Engineer: The starting design is an antibody Fv against a heavy-metal-associated domain-containing protein from Gemmatimonadota. How does it sit?

Target: METARLKIGGMTCGHCVETVEKVLQNQGGVRNATVHLDSGAADVEYDAGSIAPEQLIAAVEAEGYTAAIGGNSAGGAR

Starting design: VH: EVQLLESGGGLVQPGGSLRLSCAASGFTFSDYVMSWVRQAPGKGLEWVSAIDPVFGPTYYADSVKGRFTISRDNSKNTLYLQMNSLRAEDTAVYYCAKVTLEDGGKLFWGQGTLVTVSS VL: DIVMTQSPDSLAVSLGERATINCKSSQSLYDSKRKGNWLAWYQQKPGQPPKLLIYWGSTRESGVPDRFSGSGSGTDFTLTISSLQAEDVAVYYCQQGYSTHTTFGQGTKVEIK

Modelled complex:
Amino acid sequence: METARLKIGGMTCGHCVETVEKVLQNQGGVRNATVHLDSGAADVEYDAGSIAPEQLIAAVEAEGYTAAIGGNSAGGAR
Amino acid sequence: EVQLLESGGGLVQPGGSLRLSCAASGFTFSDYVMSWVRQAPGKGLEWVSAIDPVFGPTYYADSVKGRFTISRDNSKNTLYLQMNSLRAEDTAVYYCAKVTLEDGGKLFWGQGTLVTVSS
Amino acid sequence: DIVMTQSPDSLAVSLGERATINCKSSQSLYDSKRKGNWLAWYQQKPGQPPKLLIYWGSTRESGVPDRFSGSGSGTDFTLTISSLQAEDVAVYYCQQGYSTHTTFGQGTKVEIK
Repeated sequence: METARLKIGGMTCGHCVETVEKVLQNQGGVRNATVHLDSGAADVEYDAGSIAPEQLIAAVEAEGYTAAIGGNSAGGAR
Repeated sequence: EVQLLESGGGLVQPGGSLRLSCAASGFTFSDYVMSWVRQAPGKGLEWVSAIDPVFGPTYYADSVKGRFTISRDNSKNTLYLQMNSLRAEDTAVYYCAKVTLEDGGKLFWGQGTLVTVSS
Repeated sequence: DIVMTQSPDSLAVSLGERATINCKSSQSLYDSKRKGNWLAWYQQKPGQPPKLLIYWGSTRESGVPDRFSGSGSGTDFTLTISSLQAEDVAVYYCQQGYSTHTTFGQGTKVEIK
């Protein structure tokens, strides 16, 4: 199991967050996807033998969001 | 403490332009969705535009699409609204708002800046 | 767009009495993963910006008096002021954060009877 950190653009609302969470979680080889709502980041635990981070990006982009590998978790500021 | 201070409002003729600014402090500006919400005199609240902190996707209400442009400068902690082709119905107090998704999409509001579009 | 409908449009309540404001959304705002609703309540006094009272449907913002409470879930929400004070004369708005095009109820004006 490896972890990929994604930066995701376009998560502006509750529906947006739910969509991104579902699409990442539903990818074969993904164990868990944690979305950090205000930073626009996600941490995805995945089986590197089953899926590559580029496929995670493609899945998110297919739903109309932008995505790239990298970025830090949000600082949790209010 | 979170602070949002709008500026740039004023009186303008129909067809004119204004640029609104919102100076932000007291939070990590680059982490948050920012929004403009307006209120016409004696009326309710109407969402105008939002900008995402990651890669900068922008969103607009249909009533302003093609005329207004939202932008942000994270190095200056400043949100902008460029308003072109202004109409009488754009007359309102314009509020800068910080969106906190972790808290259910709650808004923190600035003090507002008045835009009056009149001949 | 998610339509937010408040009732009543205006409400006159005696000092110290209960004020109740209803808000209905055209679709569910409930988030089962976060166990809360994408719903907030705001107070607005003349000449002032809106002030947050309640978020996640029922969580009181820091510094908001405990006479303000939010309840309901899904599509039906209520703001209650348990003992109306003079400083509570204002217009109250509900707001949904579920869609990017955030929408507000039309507002409820609360007055002293």

Analyst: All structures and binding effects here are computed, not measured. Numbering is sequential along each chain. Binder residues carry HC or LC, for heavy or light chain, and unlabelled residues are the target's.

CDR-H2 covers the K7–G9 strand, while HC V33, HC Y59, HC L101 and LC T100 surround T12 in the following loop. CDR-H3 hydrogen-bonds to L37 and D38 in another loop. The light chain faces a helix, where CDR-L3 bonds to G14, H15 and E18, and LC K33 and LC R34 form salt bridges with E21.

Engineer: What does LC G97S do in CDR-L3?

Analyst: Predicted binding is stronger, and this variant becomes the incumbent, the design to beat. Serine keeps glycine's backbone hydrogen bond with G14, while HC L101 loses C13 and LC T100 packs less against T12. These contacts don't explain the gain, though serine may stiffen the loop.

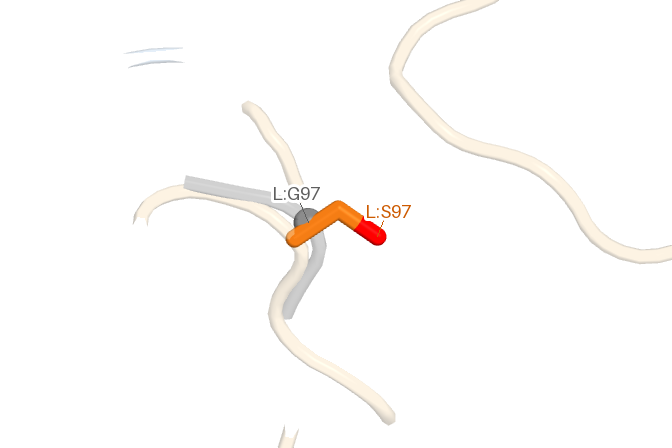
LC G97S, with no target residue near enough to draw; close-ups show old side chains in gray, new ones in orange and target residues in blue. Each close-up shows one of several predicted models, with close polar atoms joined by dashes; the discussion ignores those that don't recur across predictions.

Engineer: What about HC L101W with LC D31Y and LC T100L?

Analyst: That ranks far worse, with no reliable pose. HC L101 normally fits against T12 and L37, LC T100 bonds to T12, and LC D31 lies near E18. Added bulk may crowd the interface, but no single mutation can be blamed.

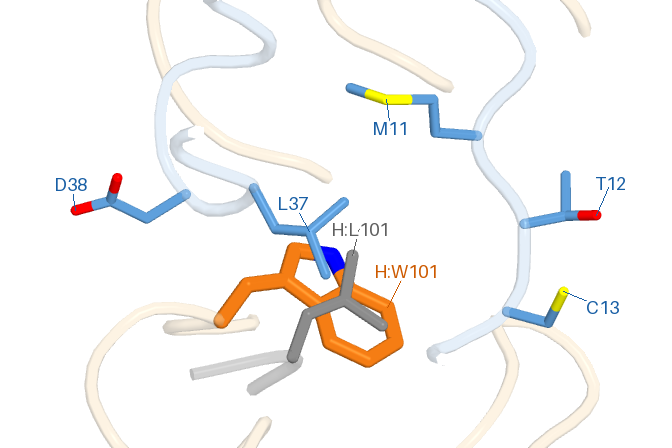
HC L101W with target M11, T12, C13, L37 and D38.

Engineer: And HC L101A alone, in CDR-H3?

Analyst: It is predicted to impair binding. Leucine packs against T12 and L37 and bonds to D38 through its backbone, whereas alanine only grazes L37 and R78. HC Y32 and HC Y59 also lose packing, suggesting that leucine's hydrophobic bulk helps seat its neighbours.

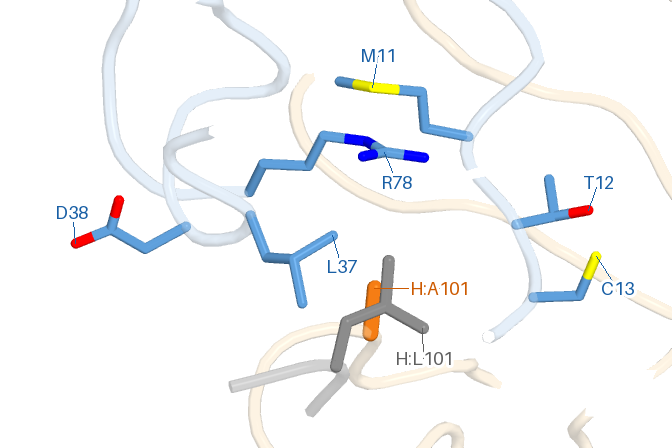
HC L101A with target T12, C13, L37, D38 and R78.

Engineer: How does HC D31N fare in CDR-H1?

Analyst: It ranks about the same and isn't kept. Both side chains only brush D38 and S39, so removing the charge seems to matter little.

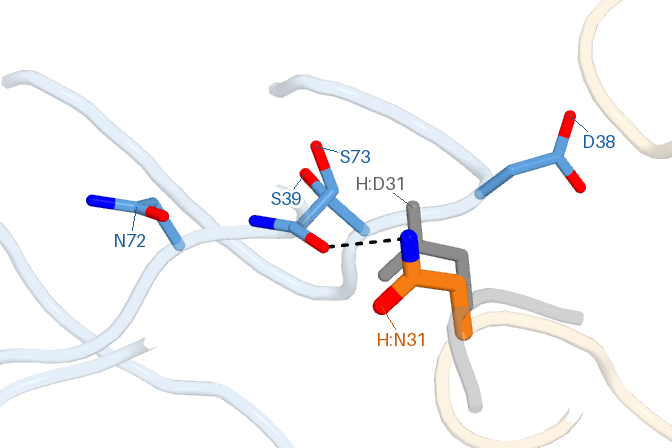
HC D31N with target D38 and S39.

Engineer: And HC V33A, in the same loop?

Analyst: Predicted binding is weaker. Valine packs against T12, while alanine makes no lasting contact, probably because it is too short.

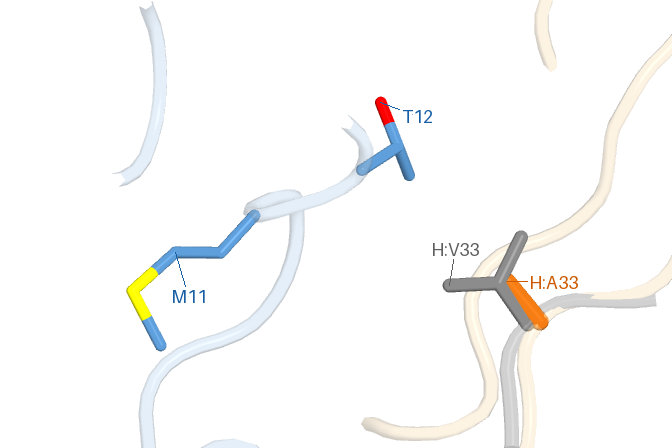
HC V33A with target M11 and T12.

Engineer: What happens with HC Y32I, HC D52N and LC D31G?

Analyst: The predicted effect is strongly negative. HC I32 gives up tyrosine's packing on D38, and HC N52 shifts a hydrogen bond from the G10 backbone to M11. LC G31 removes a like charge near E18, which gains bonds from CDR-L1. However, both CDR-H3 backbone bonds to D38 and the LC K33 salt bridge disappear, plausibly outweighing that relief.

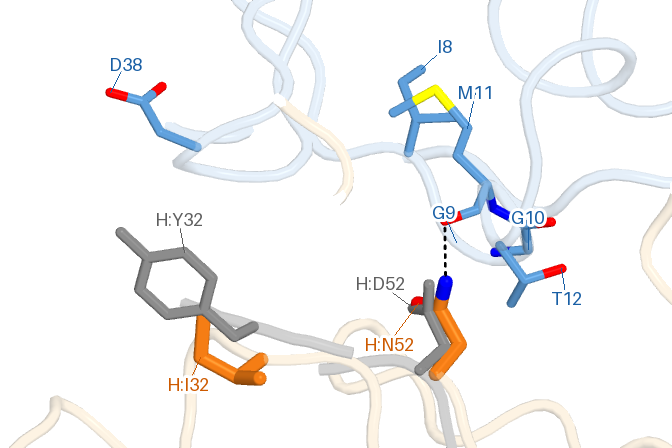
HC D52N and HC Y32I with target G10, M11, T12 and D38.

Engineer: What about LC S97F, LC S99V and LC T100M?

Analyst: This variant ranks far worse. No dependable pose emerges to replace the serine bond to G14 and threonine bond to T12. CDR-L3 lies close to the target, so three larger side chains may not fit together.

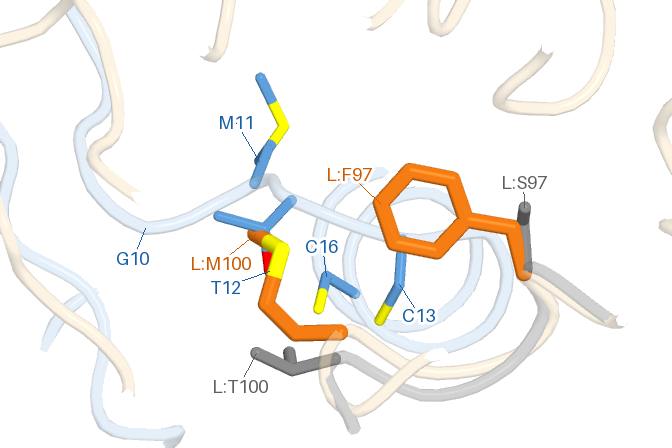
LC T100M and LC S97F, overlaid on the incumbent's pose, with target T12, C13 and C16.

Engineer: How does LC Y30K do in CDR-L1?

Analyst: It is predicted to be tolerated, without displacing the incumbent. Tyrosine hardly reaches E18, and lysine forms no steady contact despite its complementary charge.

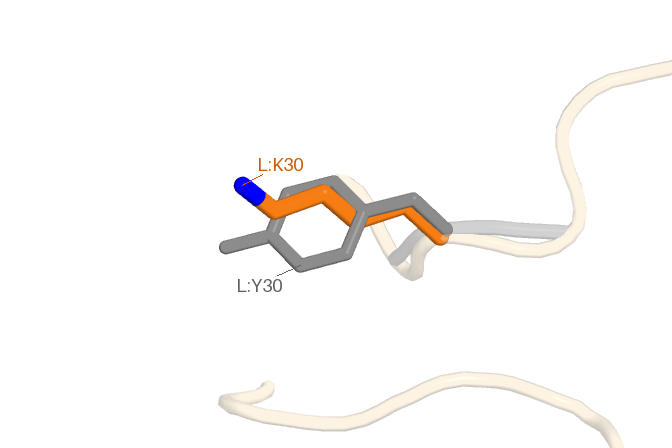
LC Y30K, with no target residue near enough to draw.

Engineer: And HC D31N with HC E102D and LC K33R?

Analyst: Together they are predicted to be damaging. HC N31 stays peripheral, and LC R33 keeps the E21 salt bridge and adds a bond to the A33 backbone. The shorter HC D102 holds D38 but loses packing on L37. That lost reach may matter, though it isn't isolated.

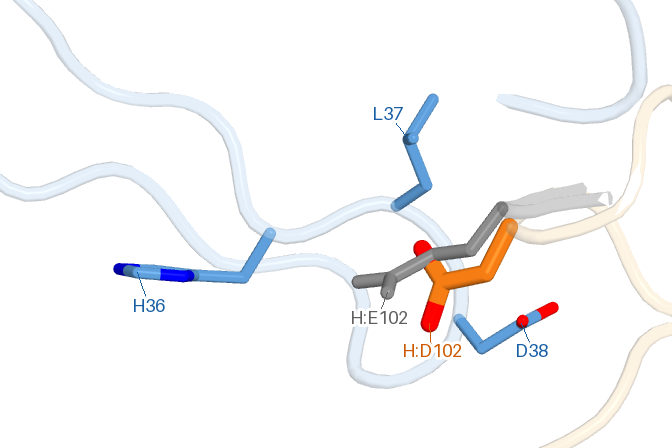
HC E102D with target H36, L37 and D38.

Engineer: What about HC D31N, HC D52N and HC T100G?

Analyst: That ranks worse. HC N52 bonds to both the G10 and M11 backbones, but HC N31 and HC G100 lose their predecessors' faint contact with D38. HC L101 also loses its D38 bond, perhaps because the adjacent glycine loosens CDR-H3.

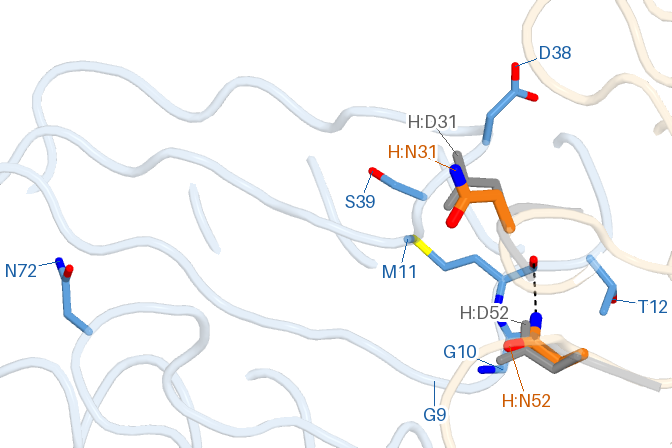
HC D52N and HC D31N with target G10, M11, D38 and S39.

Engineer: What does LC T100P do?

Analyst: It is predicted to improve binding and joins LC G97S in the incumbent. Threonine's hydrogen bond to T12 gives way to proline packing against C13. HC Y59 gains a bond to the G10 backbone, although CDR-H2 sheds some packing. A compact, rigid ring may suit this spot beside the cysteine.

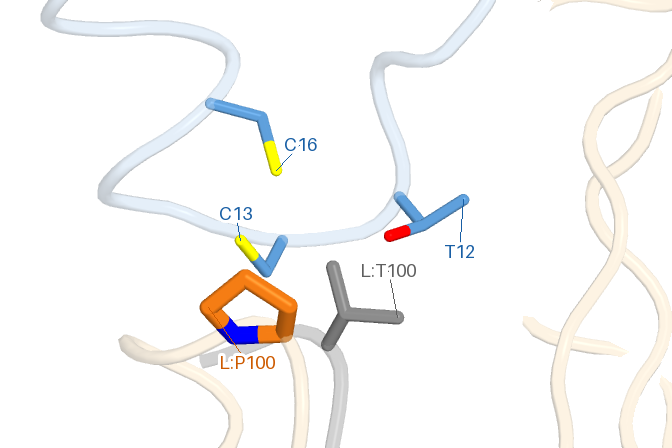
LC T100P with target T12, C13 and C16.

Engineer: And HC D31N on this incumbent?

Analyst: The predicted effect is neutral, so it isn't adopted. Asparagine, like aspartate, merely skims D38 and S39.

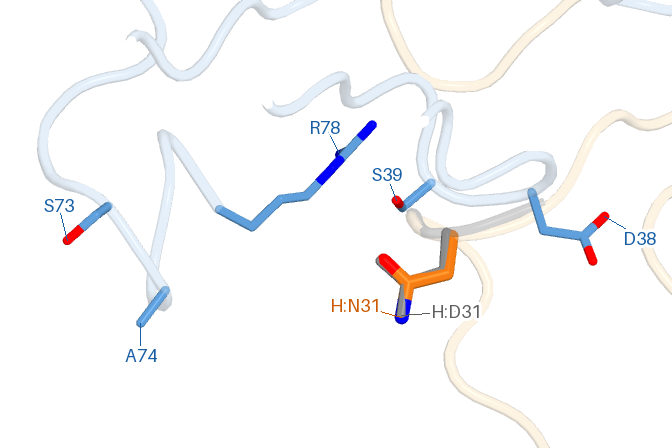
HC D31N with target D38 and S39.

Engineer: How about HC P57L in CDR-H2?

Analyst: It ranks level with the incumbent, which stays. Proline rests on G10 and leucine on G9. HC F55 gains packing and HC D31 gains a backbone bond with S39, but HC V54 leaves G9 and HC Y59 loses its G10 bond. The trades appear to cancel.

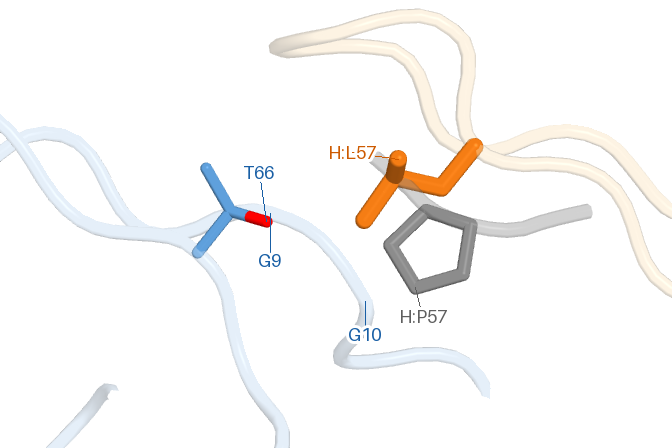
HC P57L with target G9, G10 and T66, the old binder overlaid on the new pose.

Engineer: And LC W38F in CDR-L1?

Analyst: Predicted binding weakens. Tryptophan spans G14 and L37, while phenylalanine reaches only G14. The larger ring seems useful for bridging helix and loop.

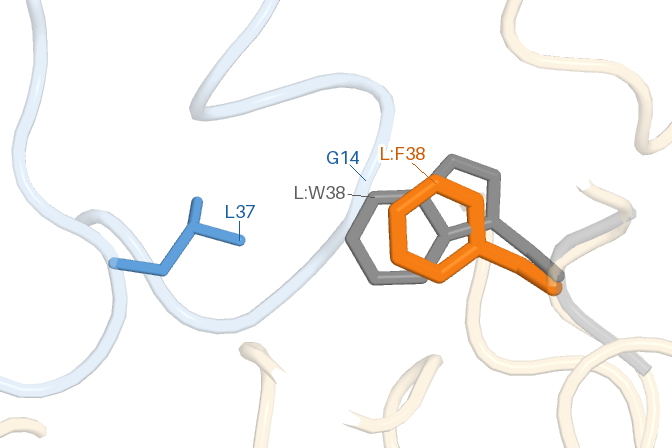
LC W38F with target G14 and L37.

Engineer: What about HC D31E, HC A50Y and HC Y59L?

Analyst: The predicted effect is negative. HC E31 remains marginal, and HC Y50 packs against T12, which alanine hardly reaches. HC L59, however, loses both tyrosine's T12 packing and its G10 bond. The new ring apparently cannot compensate, though the mutations aren't separated.

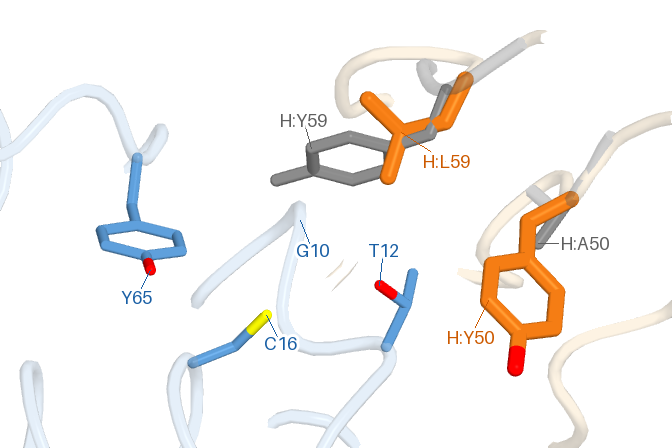
HC Y59L and HC A50Y with target G10, T12, C16 and Y65.

Engineer: And HC D31N with HC P57L and LC S99G?

Analyst: This variant ranks better, and all three enter the incumbent. HC N31 now packs against S39 and bonds with it backbone to backbone. HC L57 moves from G10 to G9, and HC F55 spreads along K7–G9, although HC D52 lets go of G10. LC G99, like serine, only brushes C13. Both HC mutations are neutral alone, so the gain could come from the glycine or from the combination.

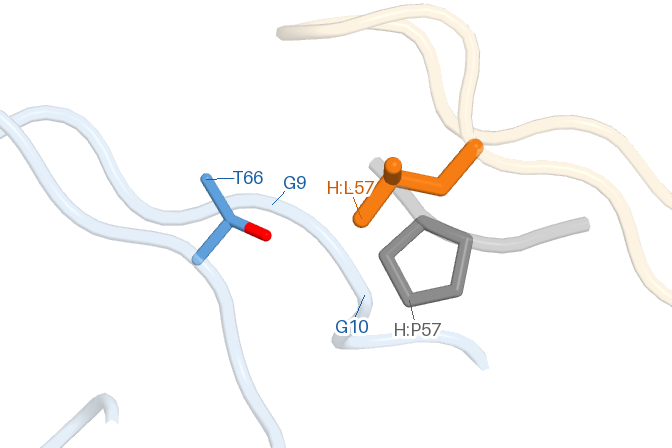
HC P57L with target G9, G10 and T66, the old binder overlaid on the new pose.

Engineer: What does HC V54P do in CDR-H2?

Analyst: Predicted binding is essentially unchanged, and valine stays. Proline keeps the packing on K7 and I8, adds G40 and bonds to K7 through its backbone. HC D52 also regains its G10 bond. Extra contacts need not raise the ranking.

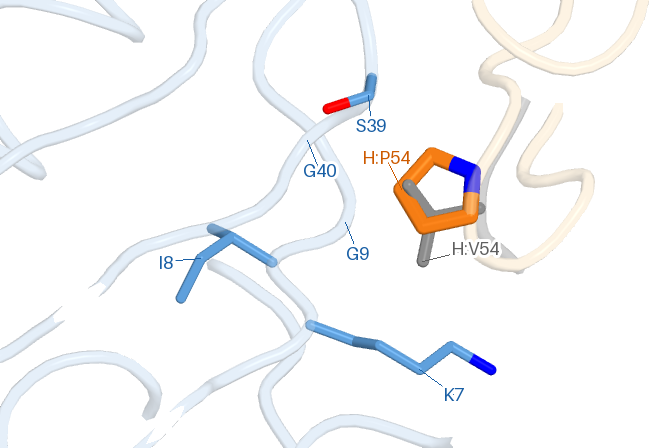
HC V54P with target K7, I8 and G40.

Engineer: And HC P53S, HC L101F and HC E102L?

Analyst: They are predicted to impair binding severely. HC S53 loses proline's slight contact with D38. HC F101 packs against T12, C13 and L37 but lacks the backbone bond to D38. HC L102 removes a like charge near D38, yet forfeits glutamate's bonds to L37 and D38, and the HC N31 bond with S39 goes too. Losing hold of that loop is a likely cause.

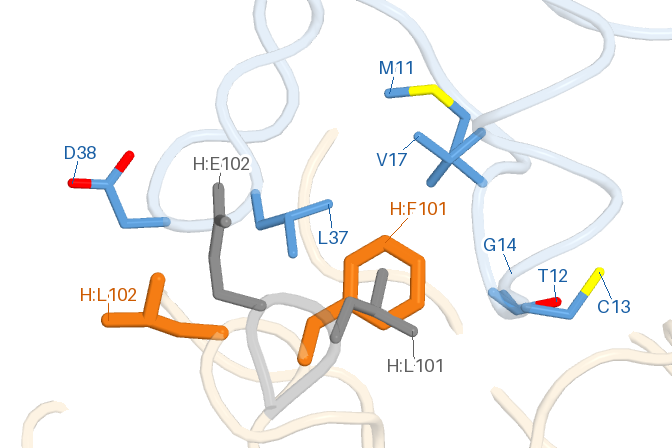
HC L101F and HC E102L with target T12, C13, L37 and D38.

Engineer: Which design comes out best overall?

Analyst: The incumbent carrying HC D31N, HC P57L, LC G97S, LC S99G and LC T100P. It ranks far better than the start, with a confidently predicted interface.

Final design: VH: EVQLLESGGGLVQPGGSLRLSCAASGFTFSNYVMSWVRQAPGKGLEWVSAIDPVFGLTYYADSVKGRFTISRDNSKNTLYLQMNSLRAEDTAVYYCAKVTLEDGGKLFWGQGTLVTVSS VL: DIVMTQSPDSLAVSLGERATINCKSSQSLYDSKRKGNWLAWYQQKPGQPPKLLIYWGSTRESGVPDRFSGSGSGTDFTLTISSLQAEDVAVYYCQQSYGPHTTFGQGTKVEIK

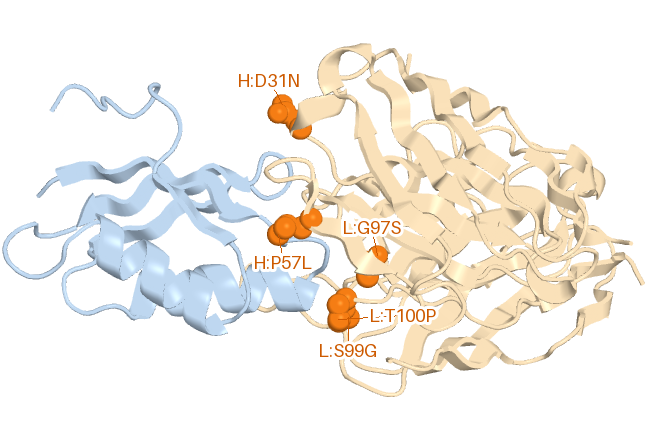
The final complex, with the target pale blue, the binder pale orange and side chains that differ from the start as orange spheres.

Engineer: So what does this target want from a binder?

Analyst: The predictions favor close hydrophobic packing around T12 and L37, with leucine at HC 101, valine at HC 33 and tryptophan at LC 38. Shrinking any of these weakens predicted binding. They also favor a compact CDR-L3, with LC S97 bonding to G14 and LC P100 against C13.

The best design holds the L37–S39 loop through hydrogen bonds from HC N31, HC L101 and HC E102. It covers the K7–G9 strand with nonpolar HC V54, HC F55 and HC L57, sets aromatic HC Y59 against T12 and LC Y98 against the helix, and meets E21 with positive LC K33 and LC R34. These roles rest mainly on modelled contacts and combined mutations.

The predictions argue against adding several bulky residues around T12 and C13, and against combinations that cost the backbone bonds to D38, even when they relieve a like charge.